# Fitting a minibinder to a LuxR family regulator

How does a small protein hold on to a greasy patch ringed with charges? Nonpolar side chains must fit the patch, while polar ones must find partners or stay in water. Here the patch belongs to a LuxR family two-component transcriptional regulator from Flavobacterium croceum, and the binder is a helical protein of 70 residues.

Target sequence: MNNIQKNIVVVDDFLIVRKGVELIVKESLPLCNLFFAKTYDEVLEVLKTIKVDLVLLDINMYGEENVLIMSQIKALQTKCKILVFTSYDEKKYGVRYVKNGADGFINKLSTDQELLSAILSVLNKGSYYSDTLKNLLVKLNDEREESDTVLLDKLSNREFEIYNLLINGYGNLEISNKLNIHMSTVSTLKNRLFKKLKVYNIVELLEFAQKQSNL

Starting binder: SRKSDMYWFYRILKSKKGKELKEYIKKEINNEKLDELLKKIAEKIKKGEIDEEFYNLMEDAVKLLIKNIK

Folding the sequences together gives this model.
């Protein structure tokens, strides 16, 4: 008989999402204690104060993706589970999130029942992944390393690194040396990145980057 | 994103939890303009009138919600 209550932190910058999750979870999972955070710093402060069994995590708060938060959570509490809760496409982002510490992925467009099932699965079984993501993860385990089996329609960590280096003015040779990959691989990933972002040259990439407003 | 926020908001308002959500918003964000928008949105949902005016009301409501959260 499990008498242990579970502590869940719900992390989202929109009050309607936080309250909506509370309404869904409180009705069906009364033994779960809910805590709320609207910034990543608040999440980390909660983790320093109480034991957290699950973080329901919006990885894209304030219009910016922050995969680093997942490693920070795991560093504070190694057994804390992370269920990523986002509007982003699982096929495109799910592998990246799992590689950075996610234990599961649920889309914000999921049903109430799917959300409840995801929470329970992560709490009881340690993970929650769609059949699509499980298949992708199995295929990646059959490959020996991070590879240029880039999930072109899924921004790889390498594509993201190349994107950032390009927008900071690095050329292909500099990128090749910095990431320790062949120049042909840089060119391939760059072309795939350009295609996915629907840009045709570096000027358009810089314009795209400026709209993301990291400066 | 704003689109994601609007979709989540619509989804909960349409559900059996919509009444409780509206009561929470009125309590936490004492804003007459938002209250008026929520009433109009609720009537449109009740009538099944998911038209351009509905989406404009939702967008205005989300803007006010975001503005009043800070």
């Amino acid at each position: 008989m499990n008498n242990i209550q579970k502590n869940i932190v719900v992390v989202d910058d929109f009050l309607i999402v936080r309250k909506g999750v509370e309404l869904i979870v409180k009705e069906s999972l009364p033994l779960c204690n809910l805590f709320f955070a609207k910034t990543y710093d608040e999440v980390l402060e909660v983790l320093k104060t109480i034991k957290v069994d699950l973080v329901l995590l919006d990885i894209n708060m304030y219009g910016e993706e922050n995969v680093l938060i997942m490693s920070q959570i795991k560093a504070l509490q190694t057994k804390c589970k992370i269920l990523v809760f986002t509007s982003y496409d699982e096929k495109k982002y799910g592998v990246r999130y799992v590689k950075n510490g996610a234990d599961g992925f649920i889309n914000k467009l999921s049903t109430d029942q799917e959300l409840l099932s995801a929470i329970l699965s992560v709490l009881n079984k340690g993970s929650y992944y769609s059949d699509t993501l499980k298949n992708l993860l199995v295929k990646l385990n059959d490959e020996r390393e991070e590879s240029d089996t880039v999930l072109l329609d899924k921004l790889s960590n390498r594509e993201f690194e190349i994107y950032n280096l390009l927008i900071n003015g690095y050329g292909n040779l500099e990128i090749s040396n910095k990431l320790n990959i062949h120049m042909s691989t840089v060119s391939t990933l760059k072309n795939r990145l350009f295609k996915k972002l629907k840009v045709y040259n570096i000027v358009e990439l810089l314009e795209f980057a400026q709209k993301q407003s990291n400066l | 994103s704003r689109k994601s926020d609007m979709y989540w908001f619509y989804r909960i308002l349409k559900s059996k939890k919509g009444k409780e959500l509206k009561e929470y918003i009125k309590k936490e964000i004492n804003n007459e303009k938002l209250d008026e928008l929520l009433k109009k949105i609720a009537e449109k949902i009740k009538k099944g009138e998911i038209d351009e005016e509905f989406y404009n009301l939702m967008e205005d409501a989300v803007k006010l919600l975001i503005k009043n959260i800070k």

All structures and changes in binding described here come from computation, and none has been checked by experiment. Each trial mutates the current lead, initially the starting binder, and is compared with it.

## L21→Q

Binder L21, on helix 2, rests against target I16 and K19. Can glutamine take its place?

The variant comes out behind in the prediction, with no reliable pose. A polar amide is probably a poor partner for the target's isoleucine.

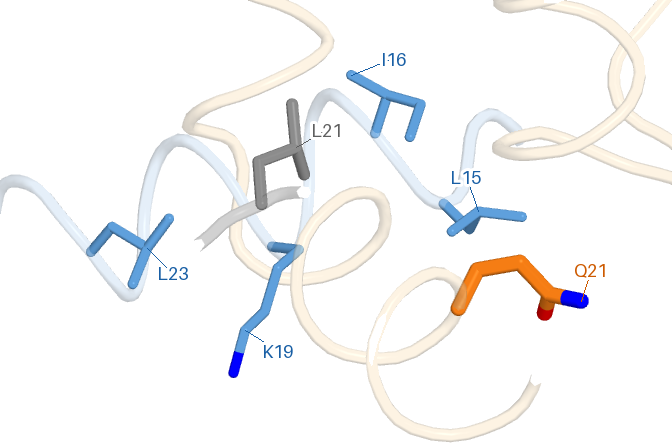
L21→Q laid onto the earlier pose near target L15, I16, K19 and L23, with the old side chain gray, the new one orange and target residues blue. The close-ups each come from a single predicted structure, whose polar contacts are dashed; some don't hold up in repeat predictions, and the text doesn't count them.

## D5→E/I12→L

On helix 1, binder D5 touches target F14, and binder I12 touches target G20 and I24. What do two conservative mutations do?

Computed binding hardly moves. E5 still meets target F14, and L12 keeps target G20 but loses I24. Preserving charge and nonpolar character seems sufficient here.

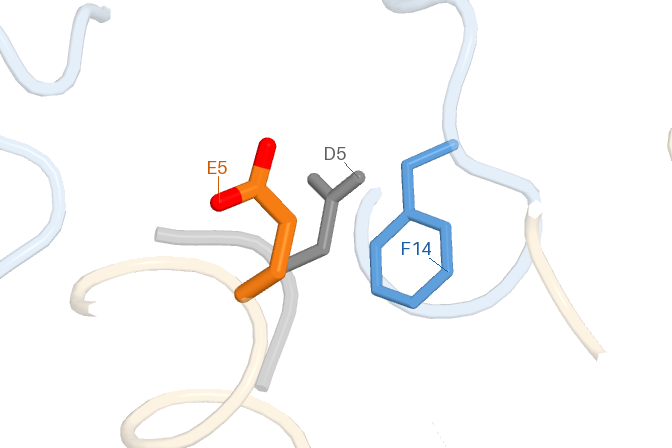
D5→E beside target F14.

## I29→E

Binder I29, on helix 2, only grazes target L15. Does so light a contact matter?

The prediction is a large loss, and the pose becomes uncertain. That contact hardly explains it; the isoleucine may also support the binder's own fold.

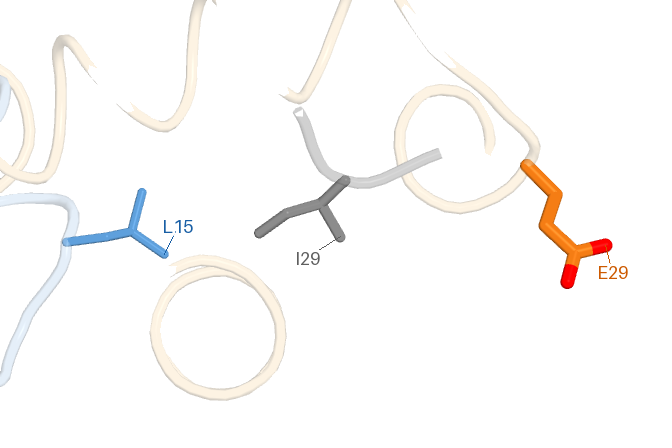
I29→E laid onto the earlier pose near target L15.

## K16→D/L65→M

Binder K16, in a loop, forms a salt bridge with target E27, while binder L65, on helix 4, lies against target F14 and I16. What follows from reversing the charge and swapping leucine for methionine?

The pair is predicted to improve binding and becomes the current lead. M65 keeps leucine's partners, while D16 sits near the like charge of target E27. Flexible methionine may fit better, but the contacts do not explain the gain, and neither mutation is tested alone.

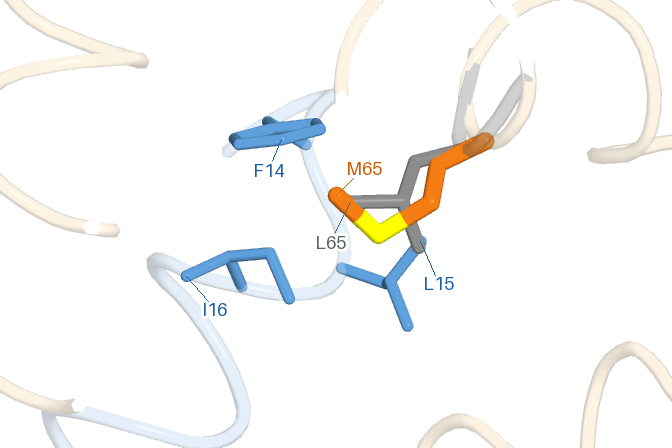
L65→M among target F14, L15 and I16.

## K17→R

Binder K17, on helix 2, leans on target L23 and pairs with target E27. Does arginine behave differently?

The two rank about level in the prediction. R17 makes the same contacts, so either long, positive side chain appears to serve.

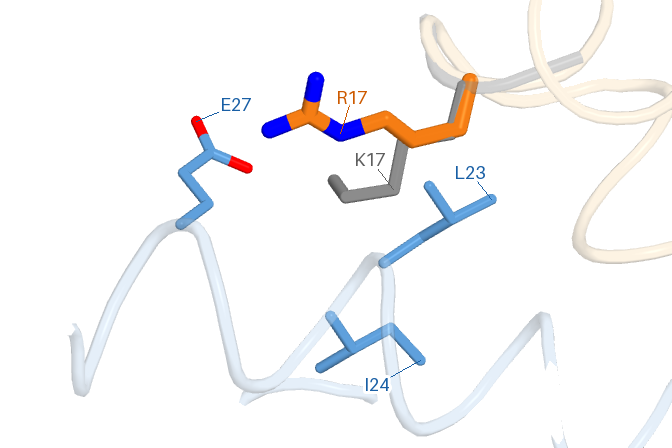
K17→R near target L23, I24 and E27.

## M65→F/K70→Q

Binder M65 contacts target F14 and I16, and the backbone of binder K70 hydrogen-bonds to target K38. How do an aromatic ring and a neutral last residue fare?

Computed binding goes down sharply, leaving no trustworthy pose. Glutamine could keep a backbone bond, so crowding by the rigid ring is the likelier cause, though this trial cannot separate the two.

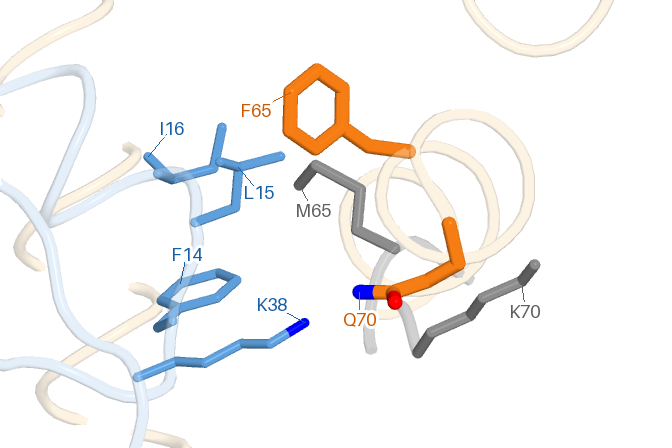
M65→F/K70→Q near target F14, L15, I16 and K38.

## I69→E

Binder I69, in the terminal loop, touches target L15. What happens with a charge here?

It brings a predicted gain, and this variant becomes the current lead. E69 forms a salt bridge with target R18, plausibly a good use of a position at the patch's edge. Further salt bridges join binder R2 to target D13 and binder D5 to target K108, and these may contribute.

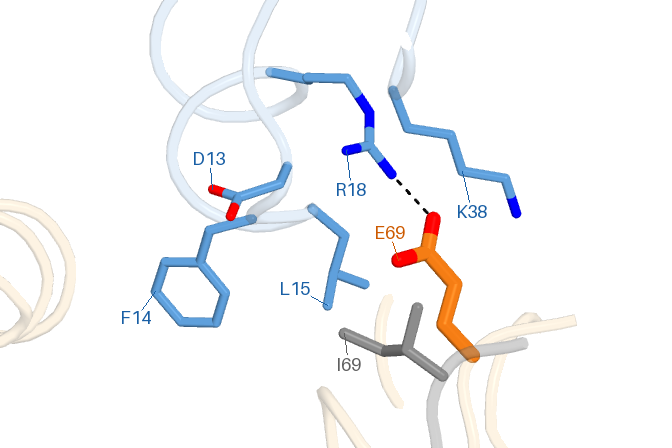
I69→E near target D13, F14, L15, R18 and K38.

## L21→K

Binder L21 still lies against target I16 and K19. Can lysine's long carbon chain stand in for it?

The variant falls far behind in the prediction. K21 gives up both contacts and merely brushes target L23. As with glutamine, a polar tip seems unwelcome, and target K19 may also repel it.

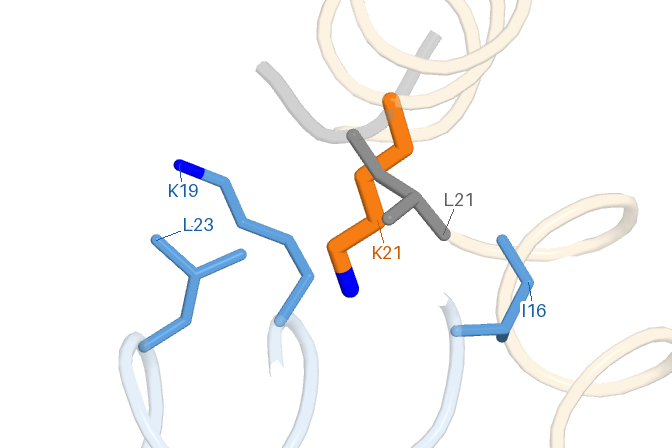
L21→K near target I16, K19 and L23.

## K17→R/Y24→E

Binder K17 touches target L23 and I24 and pairs with E27; binder Y24, also on helix 2, covers target L15 and K19. What do arginine and glutamate make of these sites?

Together they are predicted to impair binding severely. R17 adds a salt bridge to target D112. E24 gains one with target K19, but leaves L15 and approaches the negative target E22. Since K17→R was neutral in an earlier lead, losing tyrosine's broad surface is the more probable cause.

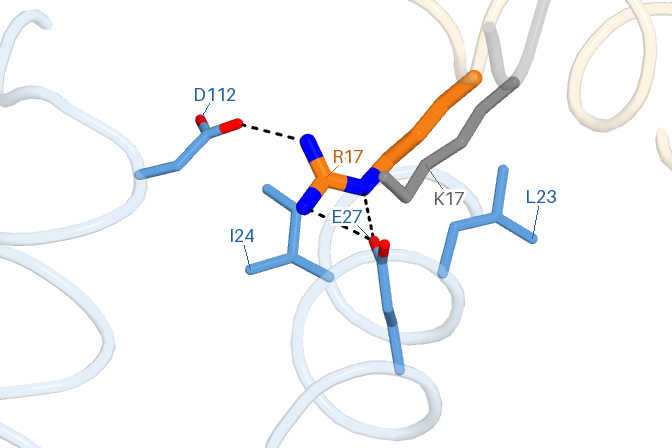
K17→R near target L23, I24, E27 and D112.

## W8→L

Binder W8, on helix 1, reaches target G20, V21, I24, F85 and L115. What does a much smaller side chain do?

It ranks higher in the prediction and becomes the current lead. L8 touches just target V17, but binder S4, D5 and R11 gain contacts with target K108, V17 and T111, respectively. Removing bulk may let the helix settle better.

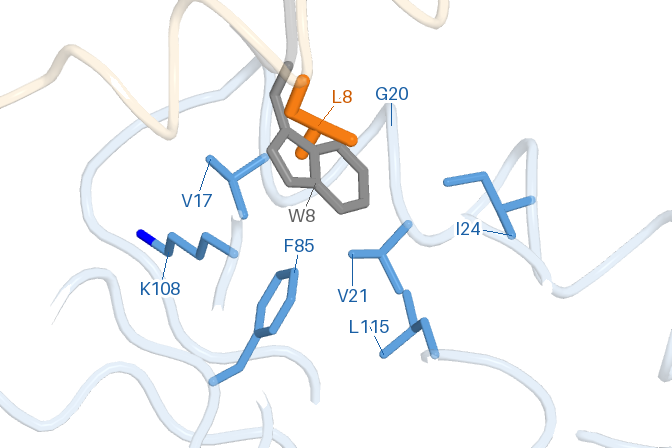
W8→L among target V17, G20, V21, I24, F85, K108 and L115.

## L21→F

Binder L21 now contacts target I16, K19 and L23. Will a larger nonpolar residue suit them?

Computed binding goes down, although F21 keeps the same partners. The contacts offer no explanation, but alongside glutamine and lysine, this suggests that leucine's shape matters as well as its greasiness.

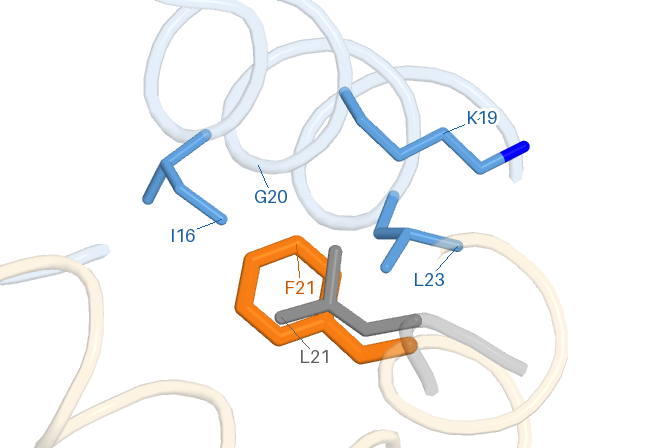
L21→F near target I16, K19, G20 and L23.

## F9→L/L21→F

Binder F9, on helix 1, shares target I16 with binder L21, which also touches target K19 and L23. What if they trade side chains?

The predicted loss is large. L9 still reaches target I16, but binder F21 and I25 no longer do. L21→F alone cost less, so shrinking F9 apparently adds to the harm in this pairing.

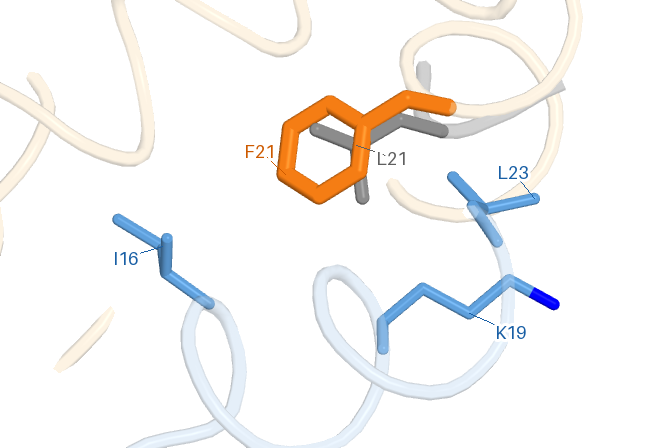
L21→F near target I16, K19 and L23.

## D5→L

Binder D5 touches target F14 and V17 and pairs with K108, but sits near the negative target D12. How does leucine compare?

It ranks far lower in the prediction. L5 contacts target F14 and I16, but the bridge to K108 disappears, as does that between binder R2 and target D13. Given that glutamate was tolerated earlier, the negative charge looks important.

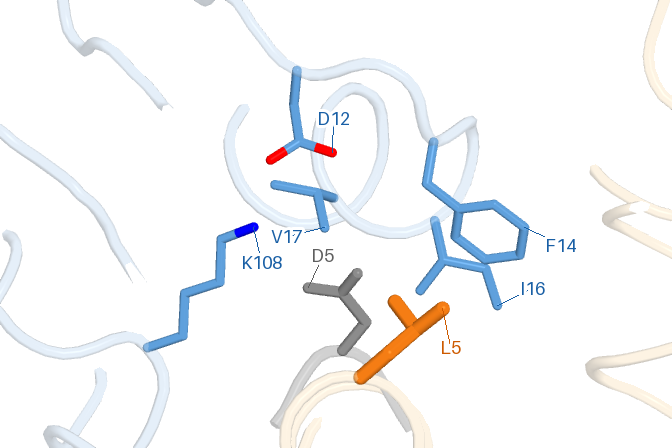
D5→L near target D12, F14, I16, V17 and K108.

## S4→V/L8→W

On helix 1, binder S4 touches target K108 and L109, and binder L8 touches target V17. What does enlarging both do?

This pair comes out behind in the prediction. V4 adds target S87, while W8 contacts target G20, V21, I24 and F85 and hydrogen-bonds to the K108 backbone. Yet binder R2, D5 and R11 each lose contacts. That fits the idea that tryptophan displaces the helix, although valine may share the blame.

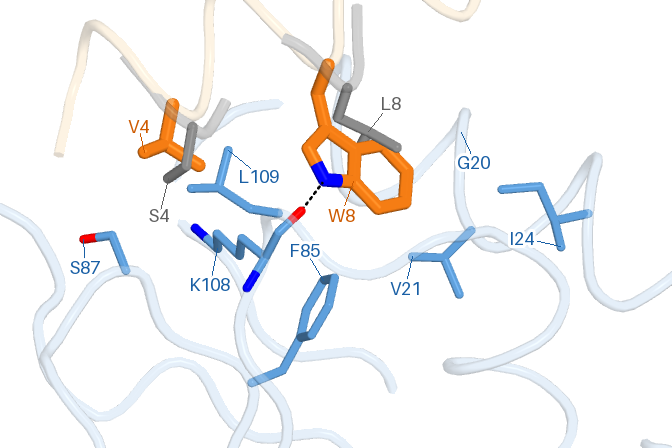
S4→V/L8→W near target G20, V21, I24, F85, S87, K108 and L109.

## I12→M

Binder I12 touches target G20. Does a longer reach change anything?

Predicted binding stays about the same, so the current lead stands. M12 extends to target L23 and I24, but binder S4 and L21 lose contacts, perhaps offsetting this.

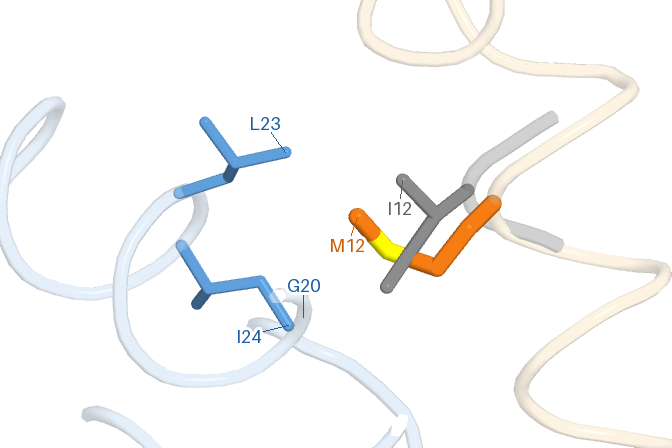
I12→M near target G20, L23 and I24.

## What this target wants from a binder

The best design carries W8→L/K16→D/L65→M/I69→E. It ranks far above the start in the prediction, with a confidently modelled interface.

Final binder: SRKSDMYLFYRILKSDKGKELKEYIKKEINNEKLDELLKKIAEKIKKGEIDEEFYNLMEDAVKLMIKNEK

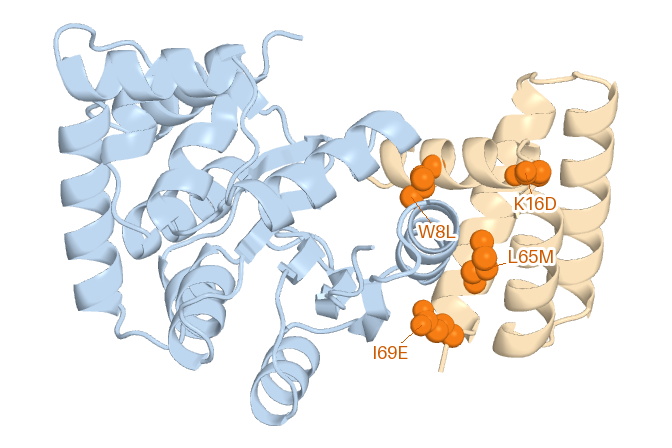
The final complex, with the target pale blue, the binder pale orange and the mutated side chains as orange spheres.

The predictions favor a fitted nonpolar cover over target F14, L15, I16 and V17, supplied by binder L8, F9, L21, Y24, I25, I29, M65 and I66. They prefer leucine at binder positions 8 and 21, and support keeping the rings at 9 and 24. Position 12 accepts several aliphatic residues.

Around the rim, they favor acidic residues at binder positions 5 and 69, facing target K108 and R18, and accept lysine or arginine at 17, facing target E27. Binder R2 and R11 also pair with target D13 and D112, though neither is tested.

The changes they discourage are polar residues at binder positions 21 and 29, a nonpolar replacement for D5, extra bulk at 8 and 21, and probably an acid at 24 or a ring at 65. In these models, how well a side chain fits matters more than how many neighbors it touches.